Reshaping a nanobody against an Arthrobacter acylphosphatase

A tryptophan, projecting from a helix beside a phenylalanine, is the most distinctive residue of this site on an acylphosphatase from an unclassified Arthrobacter. The binder is a nanobody, numbered sequentially along its chain. All structures and changes in binding described here are computed by a predictive model, and none is measured at the bench.

Target sequence: MAGHDGSASDSVRLDARVFGVVQGVGFRFWTMGKAEELGLTGEVKNLDDGSVAVVAEGPEPQVRDLLDWLNSGRTPGRVERVDNELSAAEGRFRGFNAR

Starting nanobody: QVQLVESGGGLVQAGDSLRLSCAASGRTFSIISTAWFRQAPGKEREFVAAIFYSELRTYYADSVRGRFTISKDNAKNTVNLRMNSLKSEDTAIYYCAAHARSPGGTSSSGENNDYWGQGTQVTVSS

Computed backbone of the complex, before any changes:
């Protein structure tokens, strides 16, 4: 399927910061796989302090499903905390990528 | 729903090359990505490389970048890991894993759809 094509005003944006044993363990790549399964756009990036930033945009149910998955214990590595904020989508992503 | 079988492991000398294959069967059209992980005795499992089937994007752990190549062979329905310039630190059981879509396409609730092979041993002697 193509990426999400809903209007930007109906889509939400998740900004999440994921703490734990989350770098070097495949976490970014499984997150991309999950986001693609859910039809979300955005990116996942390792940060210098050992945490991972996740930005995801799309319909609110699927964005919330991704957030639930990040907290689910089903990710590679071990997630200890997810700080997050939801806001209106900006519509600037094409696909979901790792940085 | 997806079954993965690794092959190609064995005993080699440092500096040698080796090619691992991950054969997929079942609902292979639903696979989003395939990755290799490895686990050495007494250590945590670590990521090695991944290929995403859309646009054939590839990603590598820093420890293997430039030495290992992941690729997809559509004719054989396999994902391969060519390992060059092997070092003793590469000794491990290598697992392939796949992430797949739920039956019926895009999932709204996000079921866990990870599949893992049984692993193949790679031993690099100095």

The target's helix carries F29, W30, M32, G33, K34, E36 and E37, with the G24 to G26 loop and the F96 to A98 strand nearby. At the outset, the binder's A35, F37 and A97 surround the tryptophan, while its F47 and Y59 meet the phenylalanine. Each round alters the running best, initially this starting design.

The pair S54N and S109M, compared with the running best, is predicted to preserve affinity for the target. In CDR2, N54 grazes the target's E36, where serine had no stable contact. In CDR3, M109 trades a backbone hydrogen bond to the target's D65 for packing against D68. These peripheral exchanges may cancel or matter little, and neither is kept.

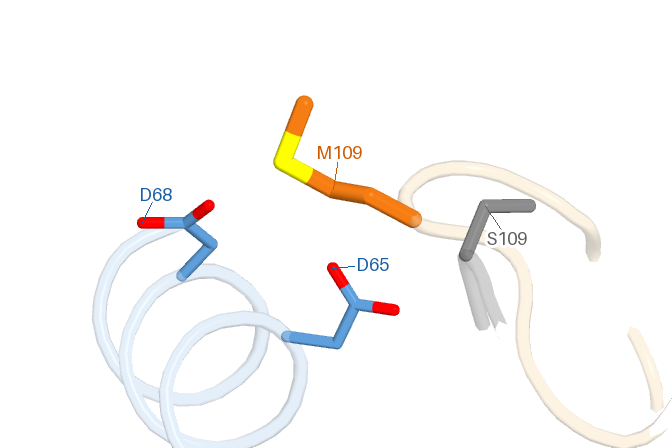
S109M beside the target's D65 and D68, with the old side chain gray, the new one orange and target residues blue. The close-ups each come from a single predicted structure, whose polar contacts are dashed; a bond that most other predictions lack is treated as absent in the text.

For the I32P and N112S variant, the modelled interface binds worse. I32 in CDR1 lies against the target's E36 and E37, and proline loses that contact. S112 in CDR3 only brushes the target's K34 and R74, whereas asparagine rested on R74. Contacts around the target's F29 also rearrange, so the loss has no single clear source.

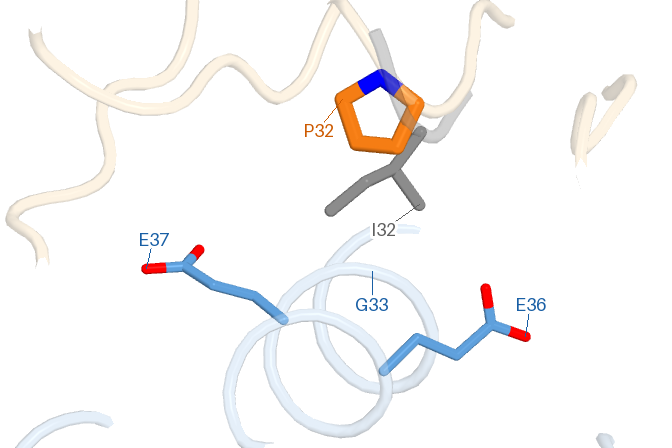
I32P with the target's G33, E36 and E37.

Predicted affinity after F52Y and S107T is reduced. F52 in CDR2 covers the target's M32 and G33, while tyrosine lies on F29 and M32 and hydrogen-bonds to the F29 backbone. T107 in CDR3 turns a marginal contact into a hydrogen bond with the target's E37. The added bonds do not explain the decline, although burying a hydroxyl in a nonpolar patch could be costly.

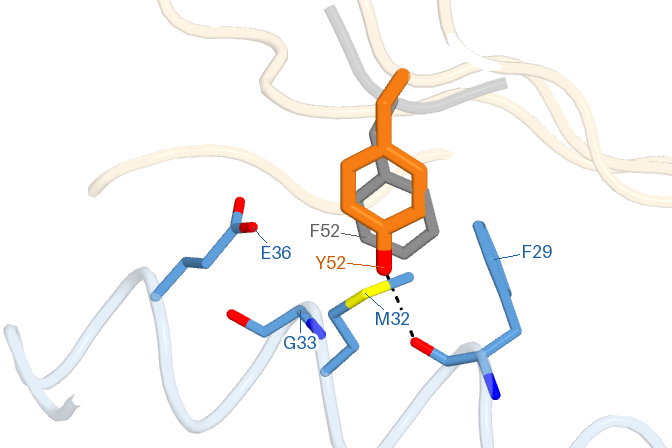
F52Y with the target's F29, M32, G33 and E36.

In this model, I32V with A100L appears to leave the binder worse at binding the target. Valine, a carbon shorter than isoleucine, only skims the target's G33 and E36. In CDR3, L100 makes no more of the target's E37 than alanine did. Lost reach at position 32 is a plausible cause, though it is not isolated.

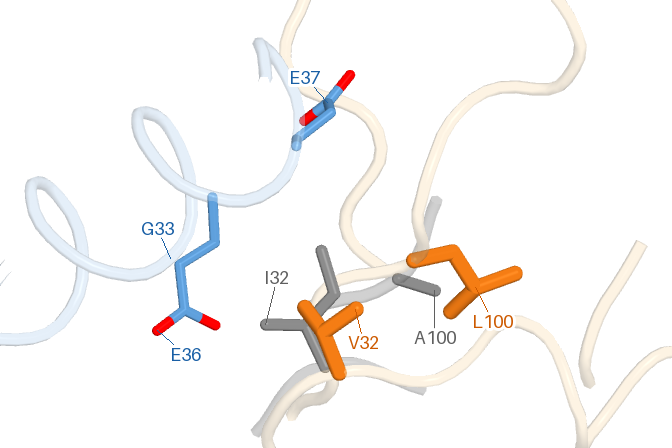
I32V and A100L with the target's G33, E36 and E37.

Following A97T, the binder is expected to hold the target less tightly. Both residues, at the base of CDR3, sit against the target's W30, so the contacts offer no explanation. A branched, polar side chain may fit beside the indole less comfortably than a methyl group.

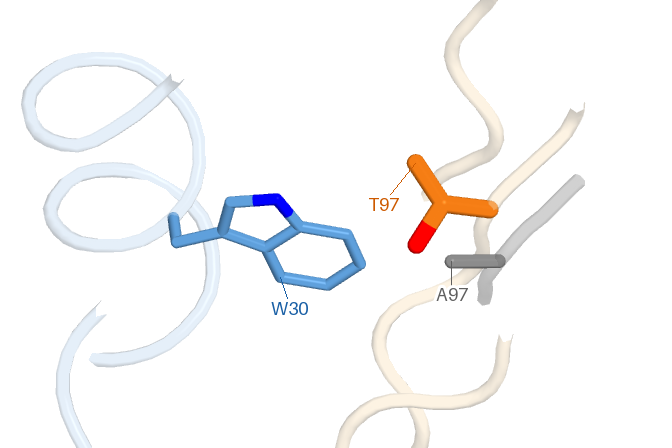
A97T beside the target's W30.

S107P, compared with the running best, is predicted to leave affinity about the same. Serine lightly touches the target's E37 and L38, and proline settles against L38. The closer contact brings no evident benefit, and the starting design remains the running best.

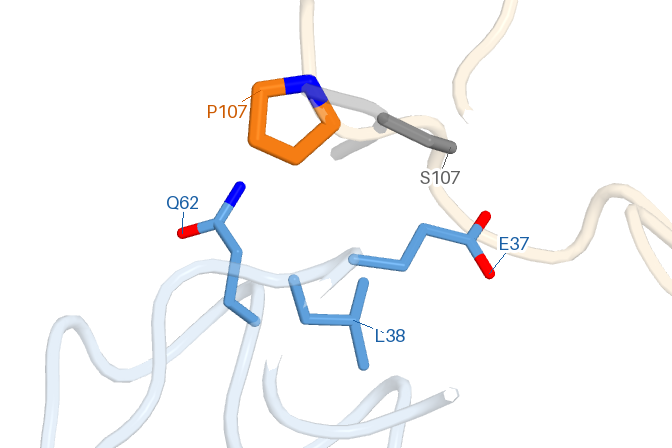
S107P with the target's E37, L38 and Q62.

For the S33A and S107G variant, the interface is predicted to bind better. In CDR1, a serine that scarcely reached the target's W30 becomes an alanine resting on F29, a suitably nonpolar partner. G107 makes only light contact with the target's E37, L38 and D65, but may let CDR3 relax. Hydrogen bonds also appear from the binder's F47 backbone, S54 and S102 backbone to the target's G24, E36 and E37, respectively. Both changes enter the running best, with the credit undivided.

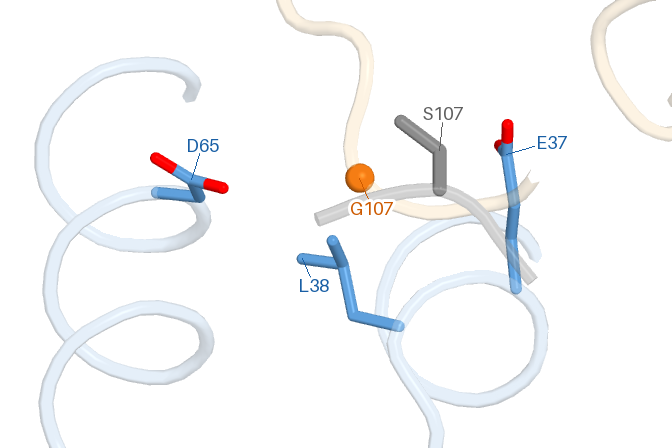
S107G with the target's E37, L38 and D65.

Computed affinity after R57M and N112Q is lower. R57 in CDR2 forms a salt bridge with the target's E36 and a hydrogen bond to the F96 backbone. Methionine's side chain can supply neither, and merely grazes the target's N97. Q112 loses a faint contact with the target's R74, and the binder's S102 loses its backbone bond to E37. The missing polar contacts probably contribute.

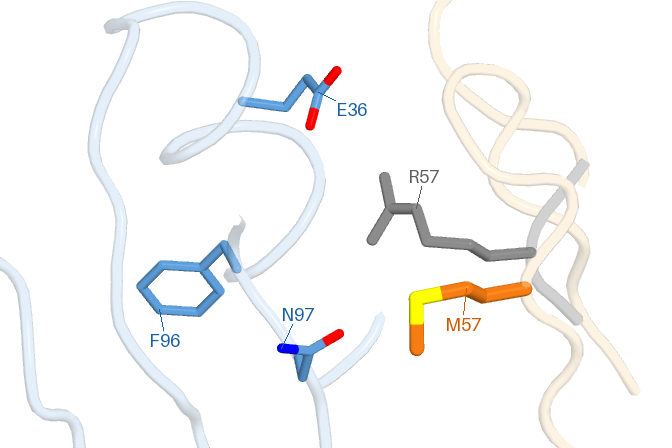
R57M with the target's E36, F96 and N97.

In this model, I32T with T34V appears to weaken binding. Threonine, shorter and more polar than isoleucine, has no lasting hold on the target's E36 and E37. Position 34, also in CDR1, only brushes the target's F29 with either residue, which leaves position 32 as the likelier cause.

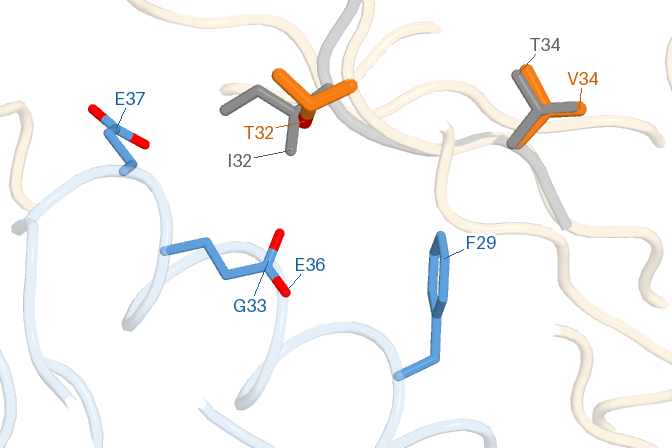
I32T and T34V with the target's F29, G33, E36 and E37.

Following I32N and D114W, the binder is expected to bind far less tightly. Previously, I32 lay on the target's E36 and E37, and D114 in CDR3 lay on W30. The variant cannot be placed reliably, so its contacts are unknown. Lost packing at position 32, crowding by the new indole, or both could be responsible.

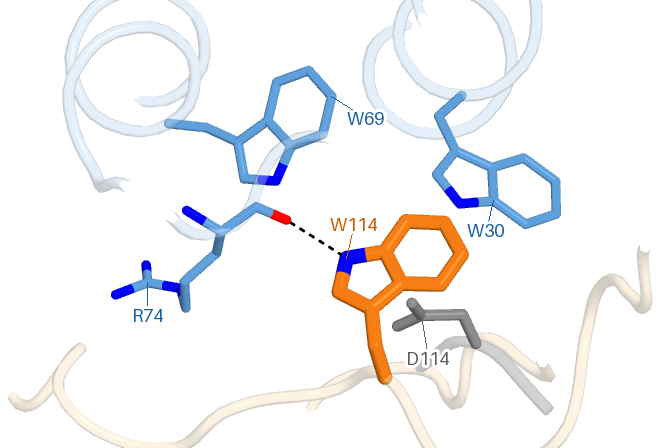
D114W with the target's W30, W69 and R74.

The pair S102A and S109K is predicted to preserve the affinity of the running best. In CDR3, alanine gives up serine's hydrogen bonds to the target's E37, while K109 exchanges a backbone bond to the target's R74 for a glancing contact with D65. Those bonds seem dispensable unless the lysine compensates, and neither change is retained.

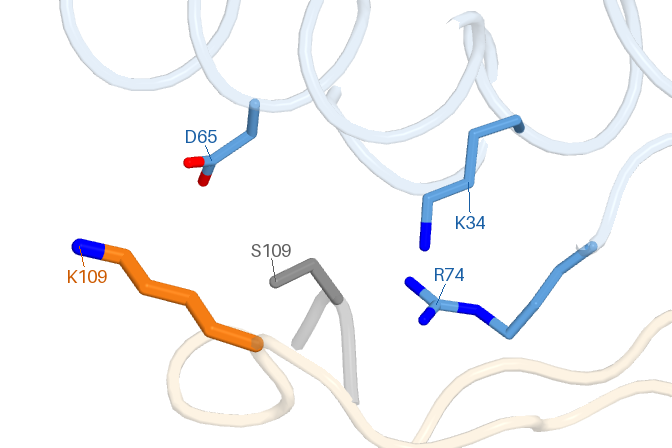
S109K with the target's K34, D65 and R74.

For the A33G variant, the computed interface binds worse. Without its methyl group, the binder's position 33 hardly reaches the target's F29. This single change suggests that the small nonpolar contact matters, although glycine may also loosen CDR1.

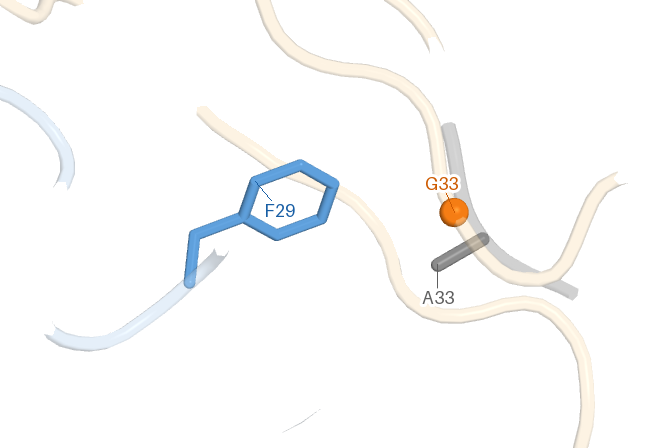
A33G beside the target's F29.

Predicted affinity after H99Y is improved. In CDR3, histidine lies over the target's W30, G33 and K34, hydrogen-bonding to the G33 backbone and to E37. Tyrosine gives up the backbone bond but keeps the rest and also packs against E37. Its larger ring probably covers more of the helix, where the target's glycine leaves room. H99Y joins the running best.

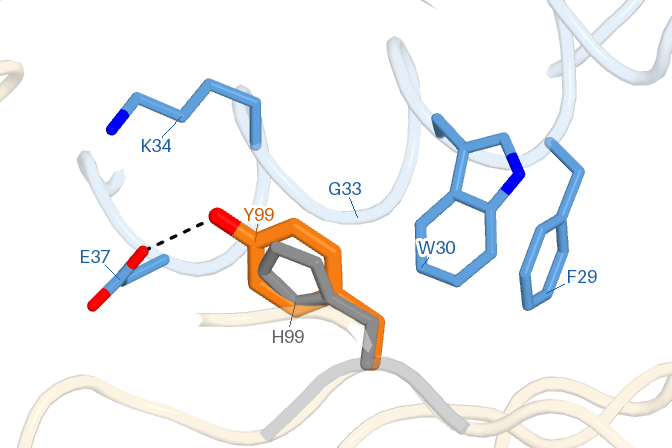
H99Y with the target's F29, W30, G33, K34 and E37.

In this model, F52G appears to leave the binder far worse at binding the target. By now F52 rests on the target's F29 and M32, and without the ring no reliable binding arrangement emerges. Glycine probably leaves a gap over this hydrophobic patch and may make CDR2 too flexible.

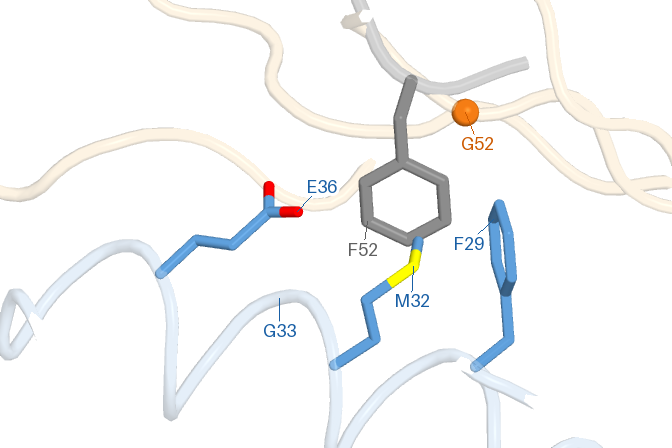
F52G with the target's F29, M32, G33 and E36.

Following Y59H, the binder is expected to grip the target less tightly. Y59 in CDR2 lies against the target's M32 and A98 and hydrogen-bonds to N97. Histidine retains only the M32 contact, suggesting that the smaller, more polar ring cannot reach the strand.

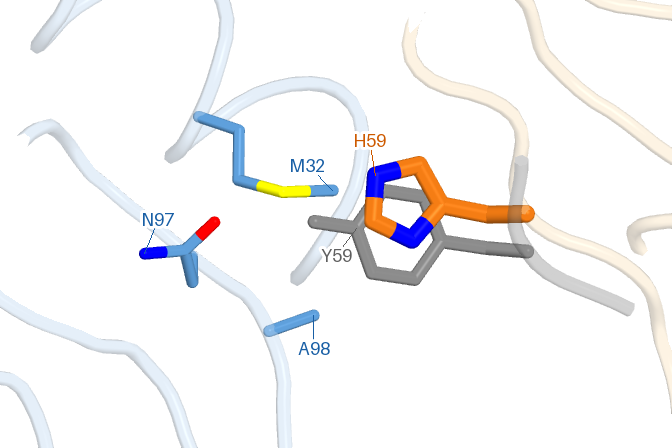
Y59H with the target's M32, N97 and A98.

The pair R57Q and Y59M, compared with the running best, is predicted to enhance affinity. Glutamine gives up the salt bridge to the target's E36 but keeps arginine's hydrogen bonds to N97 and the F96 backbone, adding a bond to the A98 backbone and packing on N97. The flexible M59 leaves the target's M32 and N97 and fits against R28, F29 and A98. Elsewhere, the binder's F37 leaves the target's W30. The earlier decline with R57M may therefore reflect lost bonds to the strand more than lost charge. Both changes are kept, though their separate effects are unknown.

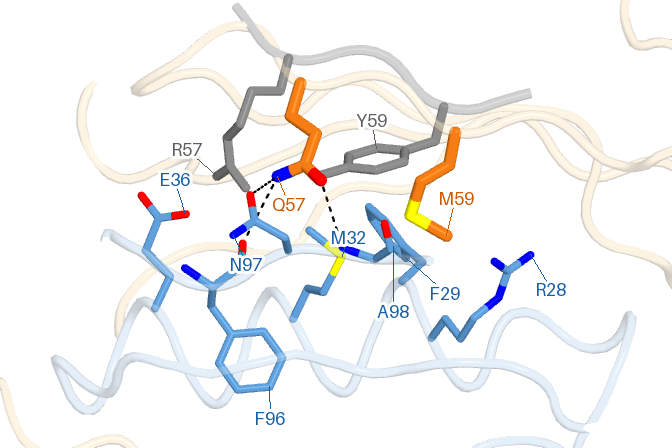
R57Q and Y59M with the target's R28, F29, M32, E36, F96, N97 and A98.

The best design overall combines S33A, R57Q, Y59M, H99Y and S107G. It is predicted to bind far better than the starting nanobody, and its interface is modelled with confidence.

Final nanobody: QVQLVESGGGLVQAGDSLRLSCAASGRTFSIIATAWFRQAPGKEREFVAAIFYSELQTMYADSVRGRFTISKDNAKNTVNLRMNSLKSEDTAIYYCAAYARSPGGTGSSGENNDYWGQGTQVTVSS

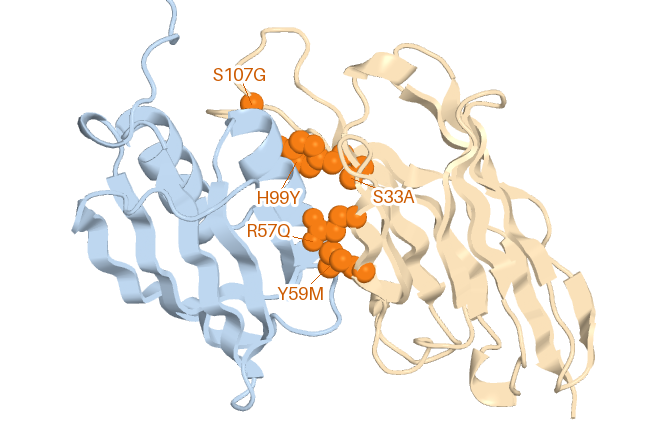
The whole final complex, with the target pale blue, the binder pale orange and side chains that differ from the start as orange spheres.

On this target, the predictions favor a close, largely nonpolar enclosure of the helix's aromatic residues. The target's F29 is surrounded by the binder's A33, A35, F37, F47, A50, F52 and M59, and its W30 by A97, Y99, D114 and W116. The clearest preferences are for alanine at binder positions 33 and 97, phenylalanine at 52, and tyrosine at 99, where a large ring can cover the helix and still hydrogen-bond to the target's E37. Isoleucine appears best at binder position 32, though every replacement came with another change. Along the target's strand, the favored pairing is a neutral, hydrogen-bonding glutamine at binder position 57 with methionine at 59.

The predictions argue against glycine at binder positions 33 and 52, threonine at 97 and histidine at 59, and less certainly against shortening 32, adding a hydroxyl at 52 or enlarging 114. Binder positions 102, 107 and 109 seem more tolerant, and extra contacts at this rim appear to offer less than a good fit around the target's F29 and W30.